User: The target is a 4a-hydroxytetrahydrobiopterin dehydratase from Bacteroidota, and the binder is an antibody Fv facing a mostly helical site.

Target sequence: MWKESNNALYRKFEFKDFSEAFAFMTRVAMEAEKMNHHPRWTNVYNTVEVWLNTHDAGDTVTEKDHKLSARIDRLVKSE

Starting Fv: VH: QVQLVQSGAEVKKPGSSVKVSCKASGGSKYGLTIHWVRQAPGQGLEWMGGILLSTGSADYNQRFKGRVTITADESTSTAYMELSSLRSEDTAVYYCARPNLELPASFAFAYWGQGTLVTVSS VL: DIVMTQTPLSLSVTPGQPASISCRSSQSLVLFDGENDLHWYLQKPGQSPQLLIYFASNRASGVPDRFSGSGSGTDFTLKISRVEAEDVGVYYCMQYEDSPRTFGQGTKLEIK

Modelled complex:
Amino acid sequence: MWKESNNALYRKFEFKDFSEAFAFMTRVAMEAEKMNHHPRWTNVYNTVEVWLNTHDAGDTVTEKDHKLSARIDRLVKSE
Amino acid sequence: QVQLVQSGAEVKKPGSSVKVSCKASGGSKYGLTIHWVRQAPGQGLEWMGGILLSTGSADYNQRFKGRVTITADESTSTAYMELSSLRSEDTAVYYCARPNLELPASFAFAYWGQGTLVTVSS
Amino acid sequence: DIVMTQTPLSLSVTPGQPASISCRSSQSLVLFDGENDLHWYLQKPGQSPQLLIYFASNRASGVPDRFSGSGSGTDFTLKISRVEAEDVGVYYCMQYEDSPRTFGQGTKLEIK
């Protein structure tokens, strides 16, 4: 579940191991590049934290952030 | 139940402005956007813009070149669309619409307001 | 702007017969996860538009299973397996891949 805090959408993801975390980050990176809209994120072992906001809108949340967060959610569900 | 209720029909003179409201009720407010779509008589649908209620950030169809201003009041879940410098070709039904935020990754317009007829005549 | 092109623009169908409507986009609508950011709406006479299909092939809540959507990339199809009187109206495809959001011109479906 994404939380809006400090002018960003935030979510923490935990995976089985580093390989799964890195695969997730790779898929997110491809989606972000397709949208030309990129997250701030961190990874430690199996954990990935993601922050989304829009710099050109004054470092606030816009629809682009909600669109990217929704696409990220679909990647985690592994349809 | 999710509802979008719009303000009533308006008759306007060329050169004036109109402001249409859309009150959203029911459903999740998380990531809620309200969009404006117009339809001239006998014509198709045209997206005008949309707004994220939580931050007031709006995105516009450049065809309206700053004649449209979309605003929101998060506390009342109400979006507004103001169209200025009205012309006869702006005579149309103006709809508001929103996504169902429980459909994963879908921003399809699942809910629509009843429409507001704006007539521009001399 | 992504241009959405529908064919035919008008369709006259005998009740109980199938109908098929095509929508073509000027750019691919495929998302990385394989979904297509293409949606279908029906506007019945005198009513607001209503969502029929989202992500090219998923029926919205309450939509009868005689409606189906298919396609990927730039070419999409809406099919009605057996047209009923209540299906009369104008059908629109819409893309949400890029701003501005754009609709097809509409396909008017009438009963013969």
């Amino acid at each position: 579940m994404w939380k809006e805090s400090n002018n960003a959408l935030y979510r923490k993801f935990e995976f089985k191991d580093f390989s799964e975390a890195f695969a997730f980050m790779t898929r997110v990176a491809m989606e972000a590049e397709k949208m030309n809209h990129h997250p701030r994120w961190t990874n430690v072992y199996n954990t990935v934290e993601v922050w989304l906001n829009t710099h050109d809108a004054g470092d606030t949340v816009t629809e682009k952030d909600h669109k990217l967060s929704a696409r990220i959610d679909r990647l985690v569900k592994s349809e | 139940q999710v509802q979008l209720v719009q303000s009533g029909a308006e008759v306007k003179k060329p050169g004036s402005s109109v402001k249409v409201s859309c009150k959203a009720s029911g459903g999740s407010k998380y990531g809620l956007t309200i969009h404006w779509v117009r339809q001239a008589p006998g014509q198709g649908l045209e997206w005008m813009g949309g707004i994220l209620l939580s931050t007031g950030s709006a995105d516009y169809n450049q065809r309206f070149k700053g004649r449209v201003t979309i605003t929101a009041d998060e506390s009342t879940s109400t979006a507004y669309m103001e169209l200025s410098s009205l012309r006869s070709e702006d005579t149309a039904v103006y709809y508001c619409a929103r996504p169902n935020l429980e459909l994963p990754a879908s921003f399809a317009f699942a809910y629509w307001g009843q429409g507001t007829l704006v007539t521009v005549s001399s | 702007d992504i241009v959405m092109t529908q064919t035919p623009l008008s369709l006259s169908v005998t009740p109980g017969q199938p109908a098929s409507i095509s929508c073509r986009s000027s750019q691919s609508l495929v998302l990385f996860d394989g979904e297509n950011d293409l949606h279908w709406y029906l506007q019945k006479p005198g009513q607001s538009p209503q969502l029929l299909i989202y992500f090219a092939s998923n029926r919205a809540s309450g939509v009868p299973d005689r409606f189906s959507g298919s396609g990927s990339g730039t070419d999409f199809t809406l099919k009605i397996s057996r047209v009923e009187a209540e299906d009369v109206g104008v059908y629109y495809c819409m893309q949400y891949e890029d701003s501005p959001r754009t609709f097809g011109q509409g396909t008017k479906l009438e009963i013969k």

What does the site offer?

Model: It is rich in charge, with E31, K34, E63, K67, R71 and R74 alongside nonpolar M30, A70 and L75, and a loop carrying V61 and T62. Target residues have no prefix, while H: and L: mark the heavy and light chains, each numbered sequentially. Every structure here, and every gain, loss or tie, is computed rather than measured.

User: What does H:T33I/L:F32I do in the first trial?

Model: H:T33 rests against E63, and L:F32 against R27, M30 and E31. The variant is a better predicted binder and becomes the template, the design that further mutations build on. H:I33 still meets E63, while L:I32 trades R27 for K34 and keeps a backbone hydrogen bond to E31. Isoleucine may fit the nonpolar stems of these side chains better, but neither mutation is tested alone.

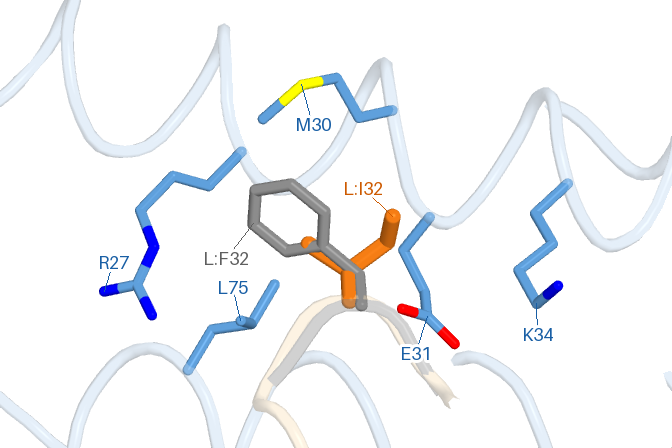
L:F32I beside R27, M30, E31, K34 and L75, with the old side chain gray, the new one orange and target residues blue. Here and below, any dashes link polar atoms that lie close in one sampled model; the text counts only contacts that most of the models share.

User: And H:S57A?

Model: H:S57 lies against T62. Predicted binding is about the same, so the template stays. Alanine also reaches T62, suggesting that the hydroxyl adds little.

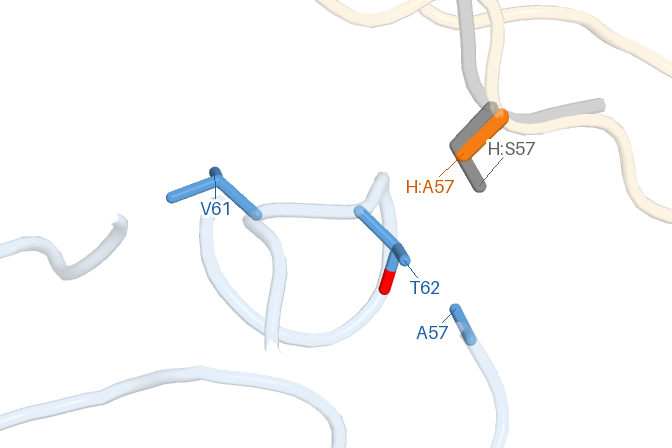
H:S57A near target V61 and T62.

User: What about H:P104G/H:A105G?

Model: H:P104 grazes R74, and H:A105 contacts A70 and R74. The pair far outperforms the template in silico and replaces it. The H:G104 backbone hydrogen-bonds to R74, and H:G105 only brushes A70. L:D33 gains packing against R74, though L:L31 leaves R71 and L:D37 loses its salt bridge to K67. Flexible glycines may let the loop settle around R74.

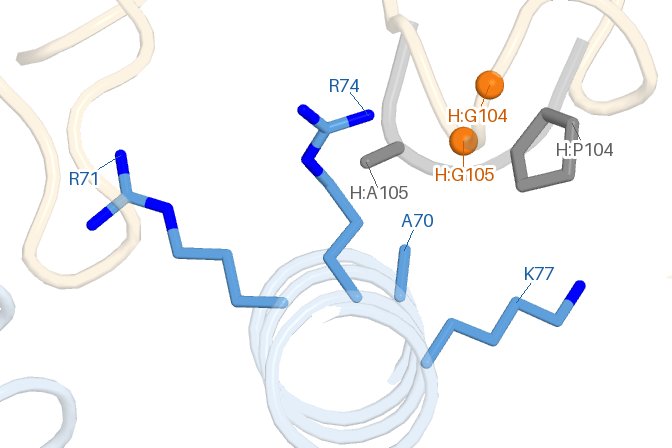
H:P104G/H:A105G near target A70, R71 and R74.

User: How does L:E35A fare?

Model: L:E35 lies along R74 and forms a salt bridge with it. By the model, the mutant is more likely to bind, and it becomes the template. Alanine hardly reaches R74. Since L:D33 already pairs with that arginine, a second carboxylate may cost more in repulsion and lost hydration than it returns.

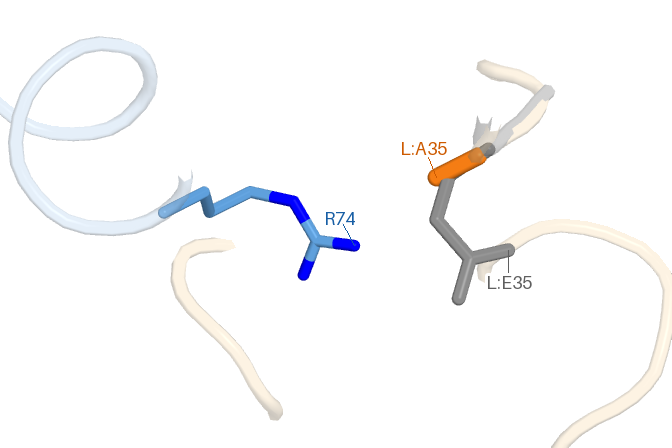
L:E35A beside target R74.

User: What happens with H:L52F?

Model: H:L52 nestles among V61, T62 and H66. Phenylalanine gives a far poorer predicted binder and is dropped. The Fv cannot be placed reliably, so there are no new contacts to read. The ring may simply be too large.

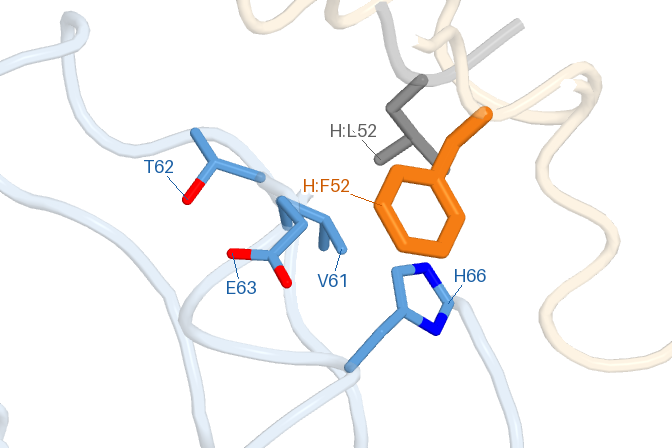
H:L52F near target V61, T62 and H66.

User: And L:L31N/L:D33W?

Model: L:L31 touches R71 in the current template, and L:D33 forms a salt bridge with R74. This variant underperforms severely in silico and is set aside. Its position on the target is uncertain. Losing a nonpolar contact, losing a charge pair or adding bulk could each be responsible.

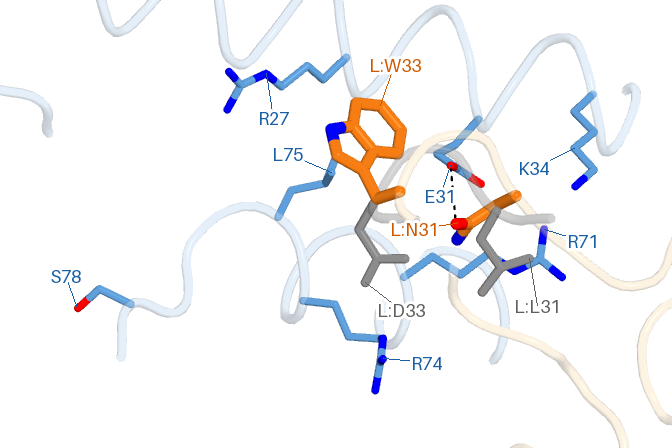
L:L31N/L:D33W near target R71, R74 and L75.

User: What comes of H:S54N/H:G104E?

Model: H:S54 skims E4, and H:G104 holds R74 through its backbone. The result is roughly a tie in silico, leaving the template in place. H:N54 adds a hydrogen bond to E4, and H:E104 keeps the backbone bond without forming a salt bridge. The new bond may merely replace one to water, and glycine seems not to be essential at H:104.

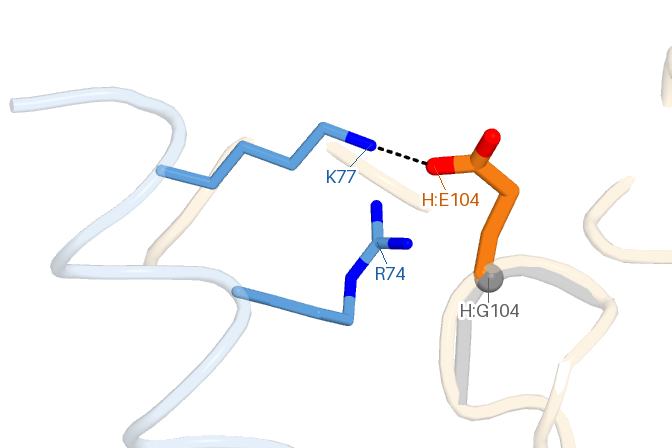
H:G104E near target R74 and K77.

User: What does L:Y96R do?

Model: L:Y96 lies against E63 and K67, hydrogen-bonding to E63 by its side chain and to K67 by its backbone. The model makes the mutant far less likely to bind, so it is discarded. Arginine forms a salt bridge with E63, but the ring's packing is gone, L:I32 loses R27 and K34, and H:D59 sits near the like-charged E63. Charge pairing apparently cannot replace the tyrosine's fit.

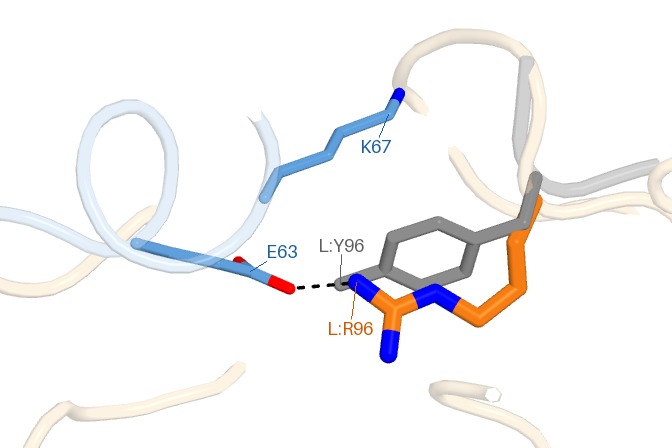
L:Y96R beside target E63 and K67.

User: How about L:I32V/L:Y96D?

Model: L:I32 now contacts R27, M30, E31, K34 and L75, while L:Y96 spans E63 and K67. This is a poorer predicted binder, and the template holds. Valine loses K34. Aspartate forms a salt bridge with K67 but gives up E63, and neighboring L:E97 loses its bonds to K67 and R71. The missing ring is a plausible cause, though this trial cannot separate the two mutations.

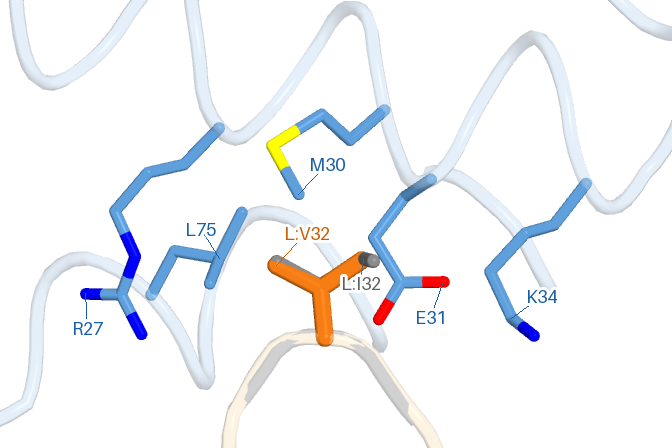
L:I32V among target R27, M30, E31, K34 and L75.

User: And H:T55S/L:Y96D?

Model: H:T55 touches V61 and hydrogen-bonds to its backbone, and L:Y96 again starts against E63 and K67. The combination underperforms in silico and is not kept. Serine retains the hydrogen bond without the packing, while aspartate again pairs with K67 and abandons E63. Both mutations remove nonpolar contact, which may explain the decline.

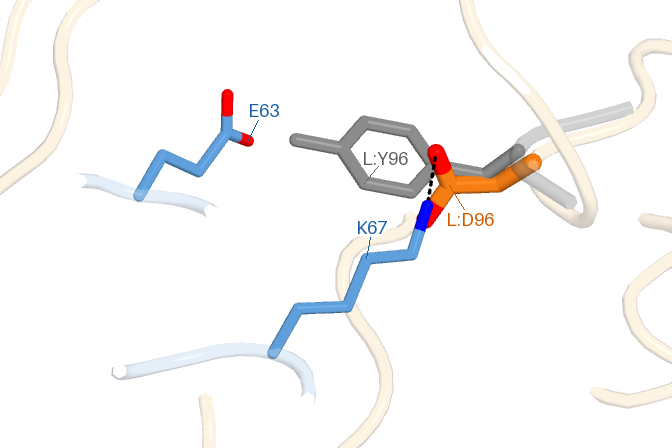
L:Y96D beside target E63 and K67.

User: What about H:L52V/L:Y96N?

Model: The leucine covers V61, T62 and H66, and the tyrosine E63 and K67. A much poorer predicted binder results, so the template stands. Valine swaps V61 for E63. Asparagine makes only backbone hydrogen bonds, to K67 and R71. Both smaller side chains probably leave space unfilled.

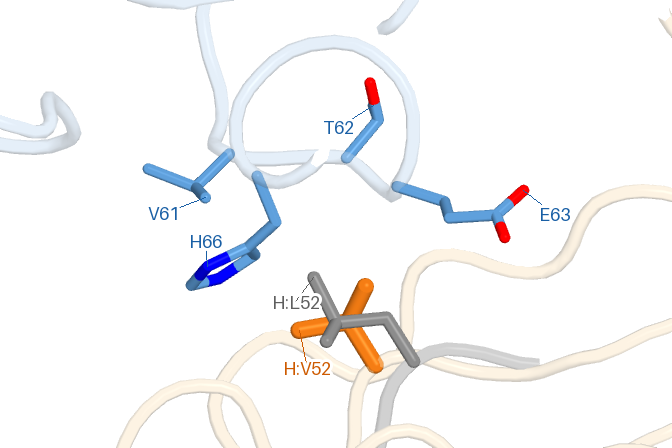
H:L52V near target V61, T62, E63 and H66.

User: How does H:S54G/L:I32V compare?

Model: H:S54 is only just in reach of E4, and L:I32 occupies the patch around M30. By the model, binding is about as likely as before, and the template is unchanged. Glycine makes no lasting contact, valine loses K34, and L:E97 loses its salt bridge to that lysine. Valine thus looks tolerable, which points to L:Y96D as the liability in their earlier pairing.

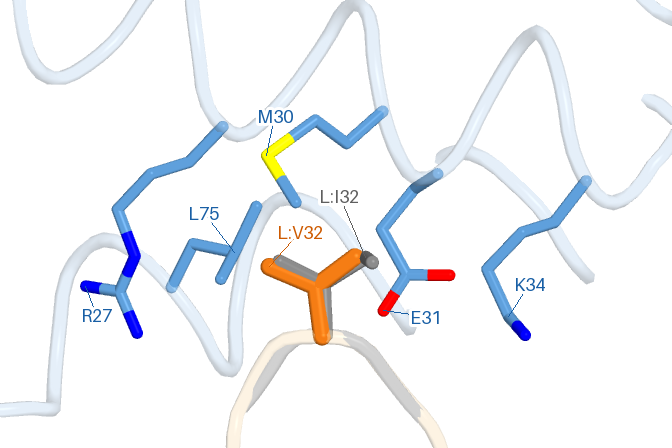
L:I32V near target M30, E31 and K34.

User: What happens with H:G31P/L:Y96D?

Model: H:G31 lightly touches H66, and L:Y96 engages E63 and K67. The variant is less likely to bind, by the model, and is left behind. Proline settles against H66 while H:Y30 loses that contact. Aspartate pairs with K67, and H:H35 and H:F107 pick up E63. These gains seem not to make up for the tyrosine.

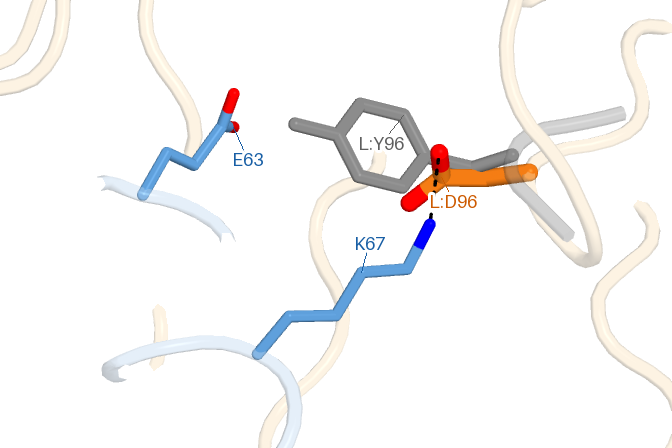
L:Y96D near target E63 and K67.

User: And H:T55S/L:E97L?

Model: H:T55 sits on V61, and L:E97 forms salt bridges with K34 and R71. In silico the pair underperforms the template, which stays. Serine again loses the V61 packing, and leucine keeps only the backbone bond to K67. An acid likely suits this basic spot, although the serine may share the blame.

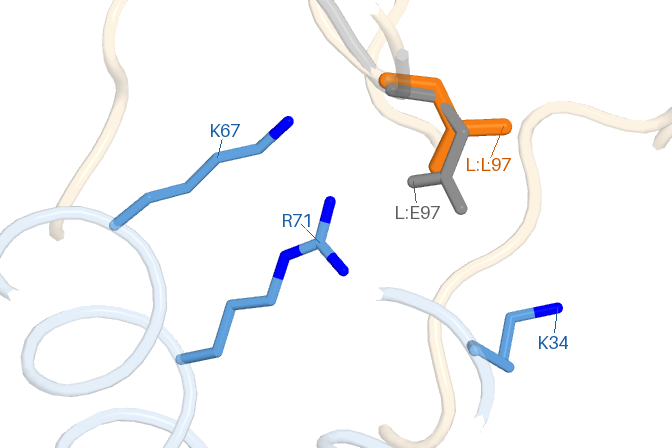
L:E97L among target K34, K67 and R71.

User: What does H:F107Y/L:I32Y do?

Model: H:F107 rests on H66, K67 and A70, and L:I32 on the M30 patch. The mutations give a far poorer predicted binder and are not adopted. H:Y107 hydrogen-bonds to the backbones of H66 and K67 but stops packing against H66 and A70. L:Y32 loses R27 and L75. Either position may be too snug for a larger, more polar side chain.

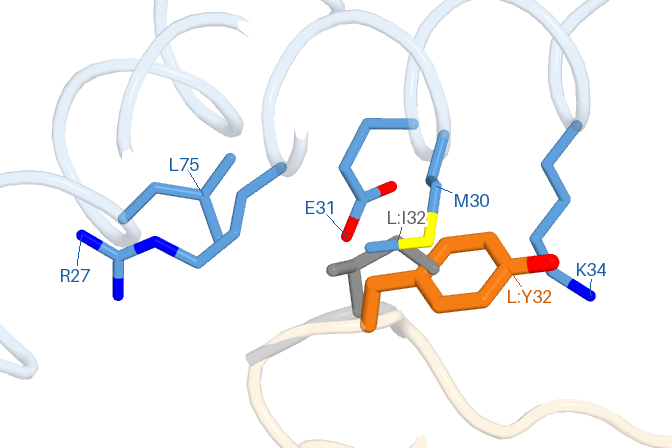
L:I32Y among target R27, M30, E31, K34 and L75.

User: Which design comes out best overall?

Model: The template carrying H:T33I/H:P104G/H:A105G/L:F32I/L:E35A, a far better predicted binder than the start, with a confidently modelled interface.

Its sequence: VH: QVQLVQSGAEVKKPGSSVKVSCKASGGSKYGLIIHWVRQAPGQGLEWMGGILLSTGSADYNQRFKGRVTITADESTSTAYMELSSLRSEDTAVYYCARPNLELGGSFAFAYWGQGTLVTVSS VL: DIVMTQTPLSLSVTPGQPASISCRSSQSLVLIDGANDLHWYLQKPGQSPQLLIYFASNRASGVPDRFSGSGSGTDFTLKISRVEAEDVGVYYCMQYEDSPRTFGQGTKLEIK

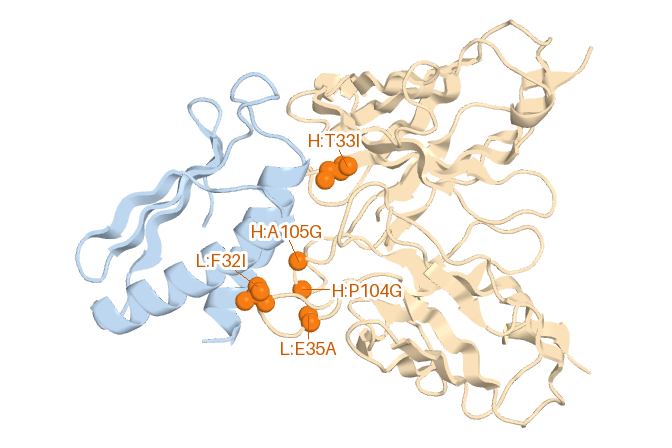
The final complex, with the target pale blue, the binder pale orange and side chains that differ from the start as orange spheres.

User: So what does this target want from a binder?

Model: The predictions favor close packing from V61 to A70. The clearest cases are tyrosine at L:96, against E63 and K67, and leucine at H:52. Paired mutations also suggest phenylalanine at H:107, threonine at H:55 and a compact branched side chain at L:32, against the M30 patch.

On the basic surface, they favor well-placed acids, with L:D33 at R74 and L:E97 between K34 and R71, but alanine over another acid at L:35. The glycine pair at H:104 and H:105 does well beside R74, though H:104 appears to tolerate glutamate.

They argue against aromatic bulk at H:52 and probably L:32, and against giving up snug packing for an extra salt bridge or hydrogen bond.